# Designing a minibinder against a transferase

The target is a transferase from the Terrabacteria group, or possibly one domain of it.

Target sequence: MIYRFPLRDVKDMLLNQIGNNFFKSIDDERLITKHMERTLERLERNISANENKYYWRLNAAGEREAYFDPLHTCHWMLFLYLTANTIFREEKDNPTAARIVCDKIYGQMKTVSGCDLYYEVELPETFTFDHPTGSFMGRATYGEGFSFTQGCTVGNINEVYPVIGRDVQMCTGSKVLGNSHIGDGCLIGEGAVVRDDDVPAGSVVYGKTPNLKIMPRN

Starting binder: SEEKRRELLRLLLSDEADDAIRRAAAENGIDQYEFFYAFQHFLAANPDAPITLAGLNSFLDDFVAERRQ

Computed backbone of the complex, before any changes:
Amino acid sequence: MIYRFPLRDVKDMLLNQIGNNFFKSIDDERLITKHMERTLERLERNISANENKYYWRLNAAGEREAYFDPLHTCHWMLFLYLTANTIFREEKDNPTAARIVCDKIYGQMKTVSGCDLYYEVELPETFTFDHPTGSFMGRATYGEGFSFTQGCTVGNINEVYPVIGRDVQMCTGSKVLGNSHIGDGCLIGEGAVVRDDDVPAGSVVYGKTPNLKIMPRN
Amino acid sequence: SEEKRRELLRLLLSDEADDAIRRAAAENGIDQYEFFYAFQHFLAANPDAPITLAGLNSFLDDFVAERRQ
């Protein structure tokens, strides 16, 4: 992966953000440093799956290579989520200091992006988003290649969580709620609300439950 | 390769590599971000180049010499 800035500057940017907006803790630098290699490996895999022009550069061989720019807010949101999720996964047996750092990183991620993606929520290895402002990605099953935009909501109803298949796209302002099963390759149309309802694989959906308009994708 | 990606990542995460880039930039009045970007392009163009602090320092010396011409 091509890095726009030295990785020490990336680490210092994270530490300064959480220290300035919340408070400095003795374990912050240690935990972030300990897990930064794994976080950047996960980040490279995710960025490599994004074909958007801001996510790649041509290398000296003329080949597309993943490009990480911490000044691009979507890249930074992704780095913050993956940092907190990686620490959460790897420090699960010793949670106290890890949760303090993860809570601060999560708070910072919400502040910079306007997106609510809690670090315990397990998104797939590859997922994409654009303009994530006003989106809430709650606990659910997320298939590989999941994508979302602004104003989207994935949420439970009465502790029942959605099941979202592979390569599902959530368009602007769309919602998937409760006991909903979204088949592979679905497009959840602008402003659509799927609530305790199922969408067959390979569909495009508009409208709101119980008045969904479900059509095959051509 | 995954091994080369890991070697590069460990080099770029090291304080010694960052200090070398910053010192060379300050001593020569050159943009550290330009060095950092150029080094990554050099490694992509030269797959047999060593991914080490010694290799970085050799690249920095050559880069400084070229820009003074």

All structures and binding outcomes here are computed predictions, and none has been measured.

## Around target Leu7 and Arg8, and beyond the interface

Step 1. Up, down, or flat: where does predicted binding go when the binder has valine in place of Leu12 and lysine in place of Asp18?

Result: Down, sharply. Binder Leu12 originally rests against target Tyr3 and Leu7, and binder Asp18 forms a salt bridge with target Arg8. The variant cannot be placed reliably, so looser packing and repulsion between positive charges are only plausible causes. The starting design remains the current lead.

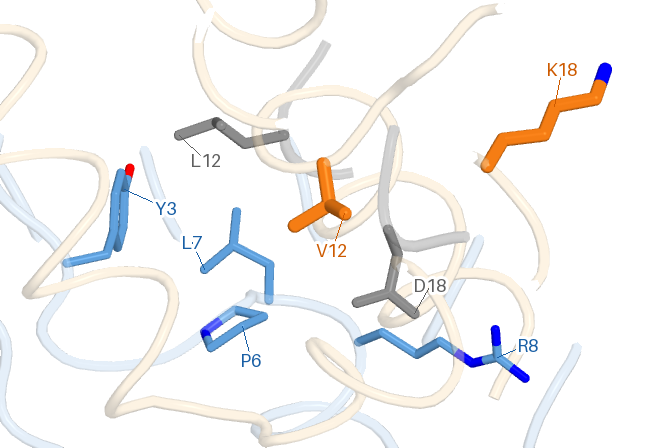
Binder Val12 and Lys18, overlaid on the earlier pose near target Tyr3, Leu7 and Arg8, with old side chains gray, new ones orange and target residues blue. In every panel, a dashed line is a polar contact in that particular model; the description keeps to bonds found in a majority of the models.

Step 2. In which direction do aspartate in place of Ser14 and glycine in place of Ser58 push predicted binding?

Result: Upward, and both edits join the current lead. Neither binder position, in a loop and helix 4 respectively, touches the target consistently before or after. Binder Arg22 gains contact with target Pro6, but the contacts offer no direct explanation.

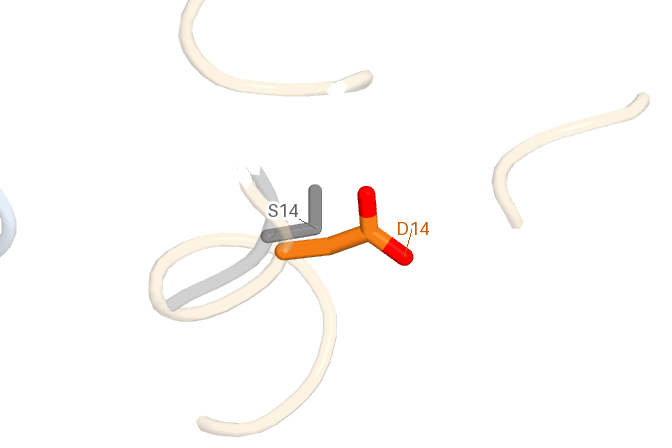
Aspartate in place of binder Ser14, with no target residue near enough to draw.

## The surfaces at target Phe5 and Glu37

Step 3. Do tyrosine in place of Leu13 and tyrosine in place of Phe36 affect binding?

Result: They seem to: modelled binding weakens greatly. Binder position 13 keeps target Leu7 and Met36 but trades Glu37 for Lys11 and Thr33. Binder position 36 keeps target Tyr3, Phe5 and Pro6, adding a hydrogen bond to the Leu7 backbone. Larger, more polar side chains may fit this mostly nonpolar surface poorly.

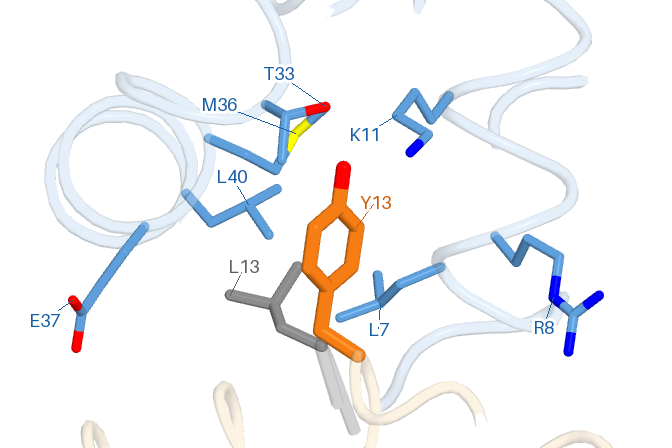
Tyrosine in place of binder Leu13, near target Leu7, Lys11, Thr33 and Met36.

Step 4. How does a variant with glutamate in place of Arg10 and tryptophan in place of Tyr33 compare with the current lead?

Result: It falls short in predicted affinity. Binder Arg10's salt bridge to target Glu37 gives way to neighbouring negative charges, a likely penalty. Binder Trp33 preserves contact with target Phe5 and Pro6 and adds a hydrogen bond to Asp9, apparently without compensating.

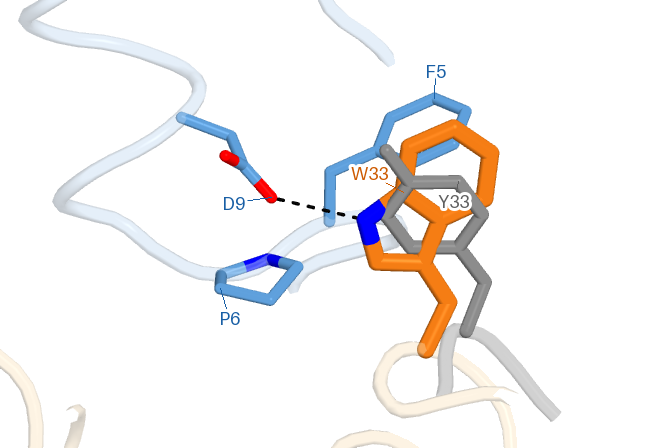
Tryptophan in place of binder Tyr33, beside target Phe5, Pro6 and Asp9.

Step 5. Are asparagine in place of Arg10 and glutamate in place of Asp19 likely to hurt the interaction?

Result: Yes, the predicted loss is large. Binder Asn10 only grazes target Glu37, without arginine's salt bridge. Binder Glu19 keeps its charge yet loses target Arg8, and binder Asp18's bridge to that residue also disappears. Geometry seems to matter alongside charge.

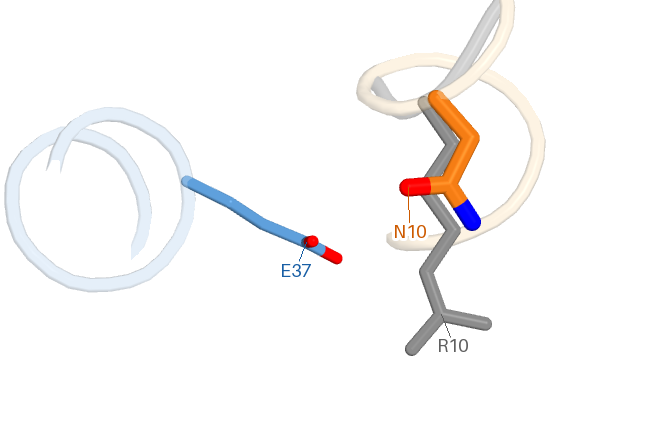
Asparagine in place of binder Arg10, with target Glu37.

## From target Ile2 to Met36

Step 6. Up, down, or flat: how does predicted binding respond to methionine in place of His41 and leucine in place of Arg67?

Result: Up, and both edits are carried forward. On binder helix 3, His41 touches target Asn59 and Ala60, whereas methionine touches target Ile2 and Asn59. The nonpolar contact with isoleucine may help. Binder position 67 makes no lasting target contact either way, though its contribution cannot be excluded.

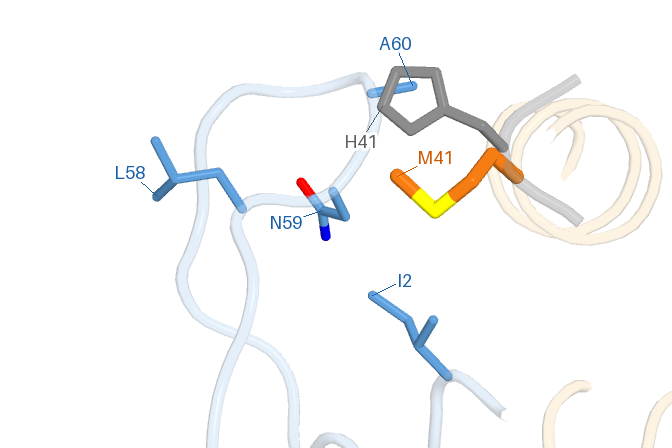
Methionine in place of binder His41, near target Ile2, Asn59 and Ala60.

Step 7. Which way do isoleucine in place of Leu12 and serine in place of Asp15 push modelled binding?

Result: Downward. Binder Ile12 still meets target Tyr3 and Leu7, but binder Ser15 loses the salt bridge that aspartate makes with target Arg8. That loss is a plausible cause, although isoleucine's different branching could also matter.

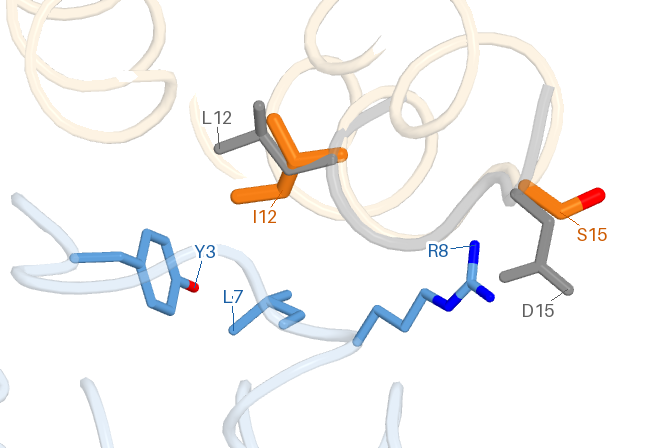
Isoleucine and serine in place of binder Leu12 and Asp15, with target Tyr3, Leu7 and Arg8.

Step 8. Do tryptophan in place of Leu13 and tyrosine in place of Phe36 change binding?

Result: They appear to: predicted binding weakens. Binder Trp13 retains target Leu7, Met36 and Glu37 and also reaches Lys11 and Thr33. Binder Tyr36 keeps the ring's contacts and again hydrogen-bonds to target Leu7's backbone. However, binder Arg22 loses target Pro6, and binder Gln40 no longer nestles against target Tyr3, suggesting that added bulk disturbs the surrounding fit.

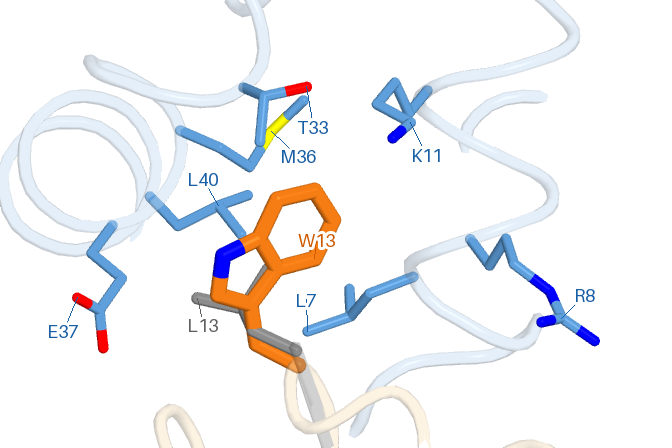
Tryptophan in place of binder Leu13, near target Leu7, Lys11, Thr33, Met36 and Glu37.

## The target's N-terminal loop and its surroundings

Step 9. With isoleucine in place of Asp15 and alanine in place of Phe36, how does the binder compare with the current lead?

Result: Its computed affinity is lower. Binder Ile15 cannot form the salt bridge to target Arg8. Binder Ala36 merely brushes target Pro6, where phenylalanine also covers Tyr3 and Phe5. Either loss could contribute.

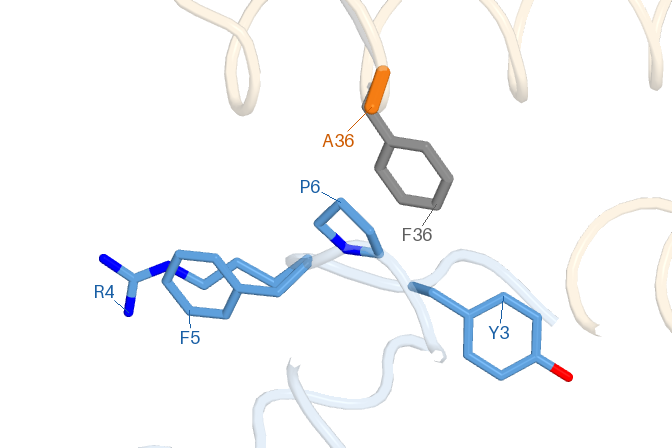
Alanine in place of binder Phe36, facing target Tyr3 through Pro6.

Step 10. Is the interaction likely to suffer with proline in place of Arg5 and glutamate in place of Phe36?

Result: Yes, it is predicted to suffer badly. In the current lead, Arg5 pairs with target Glu44 and Phe36 lies against the target's N-terminal loop. No dependable bound arrangement emerges for the variant. Proline may distort helix 1, while glutamate would bring charge to a nonpolar patch.

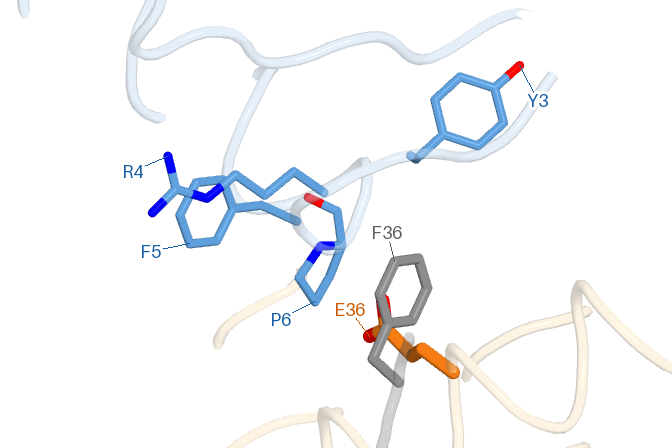
Glutamate in place of binder Phe36, overlaid on the earlier pose beside target Tyr3 through Pro6.

Step 11. Up, down, or flat: what happens to predicted binding with serine in place of Asp19 and tyrosine in place of Met41?

Result: Flat, so the current lead stays. Binder Ser19 gives up the salt bridge to target Arg8. Binder Tyr41 keeps target Ile2 and Asn59, adds Ala60 and hydrogen-bonds to the Leu58 backbone. A gain may offset a loss, or both edits may matter little.

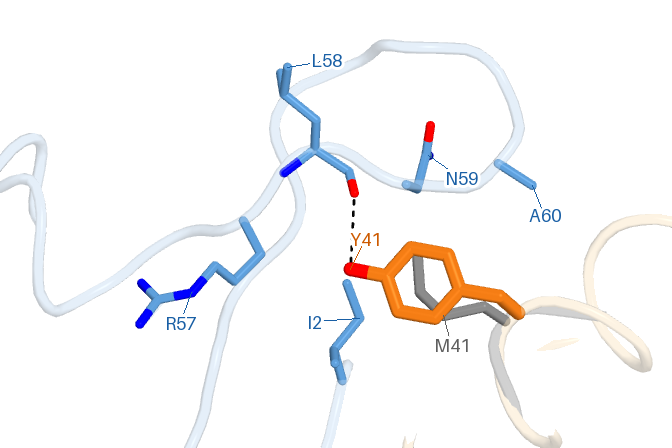
Tyrosine in place of binder Met41, near target Ile2, Leu58, Asn59 and Ala60.

Step 12. In which direction do methionine in place of Leu9 and arginine in place of Tyr37 move expected binding?

Result: Downward. Binder Met9 keeps target Glu37 and Leu40 and adds Glu41. Binder Arg37 loses tyrosine's contact with target Ile2 and only skims target Arg4, itself positively charged. Losing that nonpolar contact may explain the decline.

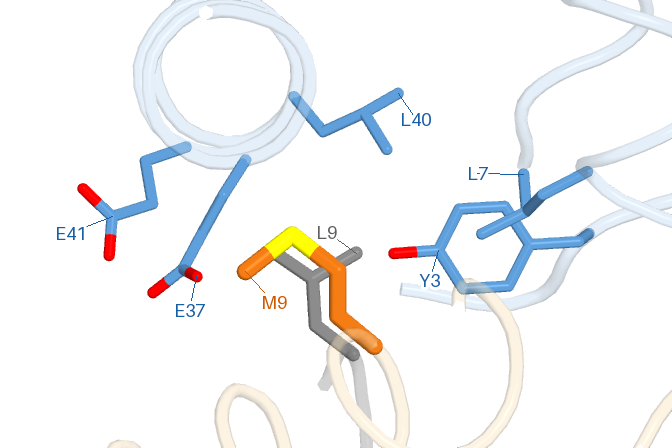
Methionine in place of binder Leu9, near target Glu37, Leu40 and Glu41.

Step 13. Do lysine in place of Arg22 and glycine in place of Phe36 affect how the binder holds the target?

Result: They seem to: predicted binding is far weaker. Binder Lys22 preserves contact with target Pro6 and the salt bridge to Asp9, and avoids arginine's closeness to target Arg8. Binder Gly36 is the likelier cause, since it loses the ring's contacts and may destabilize helix 3.

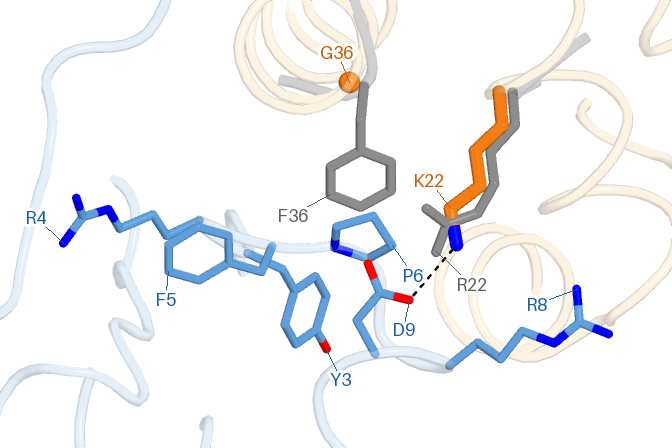
Lysine and glycine in place of binder Arg22 and Phe36, with target Tyr3, Phe5, Pro6 and Asp9.

Step 14. How does a variant with serine in place of Arg10 and tryptophan in place of Phe36 fare against the current lead?

Result: It falls short in modelled affinity. Binder Trp36 keeps phenylalanine's partners, reaches target Leu7 and hydrogen-bonds to the backbone of target Tyr3 and Phe5. But binder Ser10 loses the bridge to target Glu37, and binder Leu12 loses target Leu7. The missing charge, crowding by the larger ring, or both may be responsible.

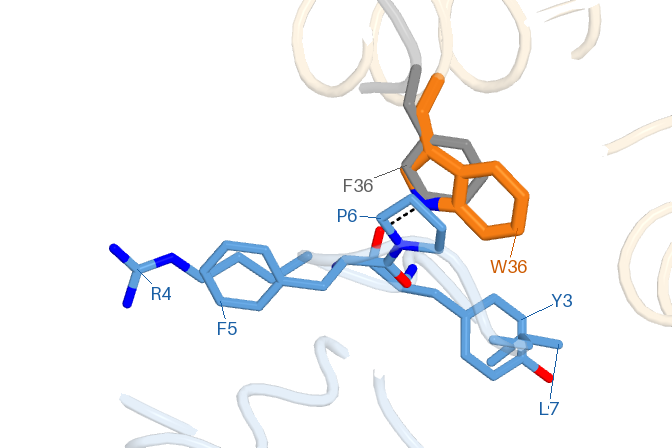
Tryptophan in place of binder Phe36, beside target Tyr3 through Leu7.

Step 15. Are tyrosine in place of Phe36 and histidine in place of Gln40 likely to hurt the interaction?

Result: Yes, binding is expected to weaken. Binder Tyr36 still meets target Tyr3, Phe5 and Pro6. Binder His40, like glutamine, touches target Ile2 and Tyr3 and hydrogen-bonds to the latter's backbone. Binder Arg22 loses target Pro6 while contacts appear elsewhere, leaving the decline largely unexplained.

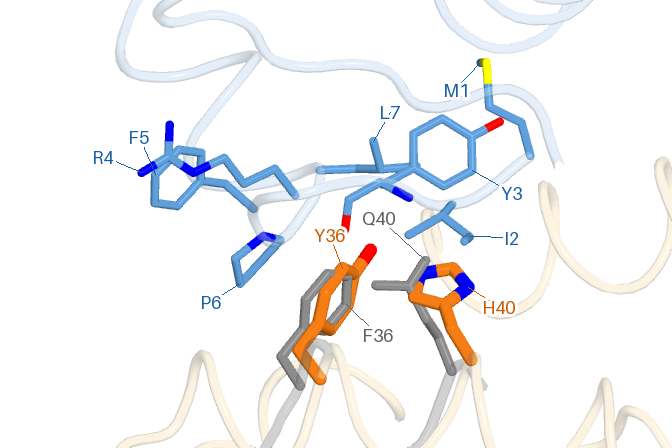
Tyrosine and histidine in place of binder Phe36 and Gln40, along target Met1 through Leu7.

## The whole interface

The best design comes from step 6 and carries Asp14, Gly58, Met41 and Leu67. It is predicted to bind far better than the starting binder, with a confidently modelled interface.

Final sequence: SEEKRRELLRLLLDDEADDAIRRAAAENGIDQYEFFYAFQMFLAANPDAPITLAGLNGFLDDFVAELRQ

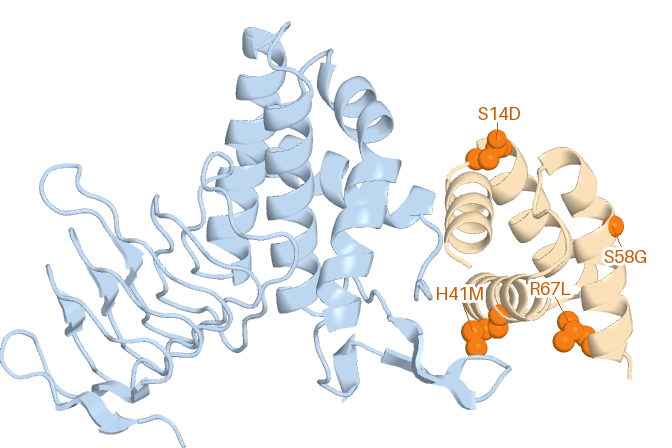
The final complex, with the target pale blue, the binder pale orange and side chains that differ from the start as orange spheres.

Because the edits come in pairs, preferences at single positions remain inferences. The predictions favor a nonpolar centre, with binder Leu9, Leu12 and Leu13 against target Tyr3, Leu7, Met36 and Leu40. Along the target's N-terminal loop they favor aromatic binder Tyr33, Phe36 and Tyr37, a backbone hydrogen bond from binder Gln40, and methionine or perhaps tyrosine at position 41 to reach target Ile2.

Around this centre they favor complementary charges. Binder Arg5, Arg6 and Arg10 face target Glu44, Glu41 and Glu37, binder Asp15, Asp18 and Asp19 surround target Arg8, and binder Arg22 pairs with target Asp9.

On the binder, the predictions argue against removing the charge of Arg10 or Asp15, reversing that of Asp18, enlarging Leu13, or replacing Phe36 with a smaller, charged or bulkier side chain, even when the replacement adds contacts.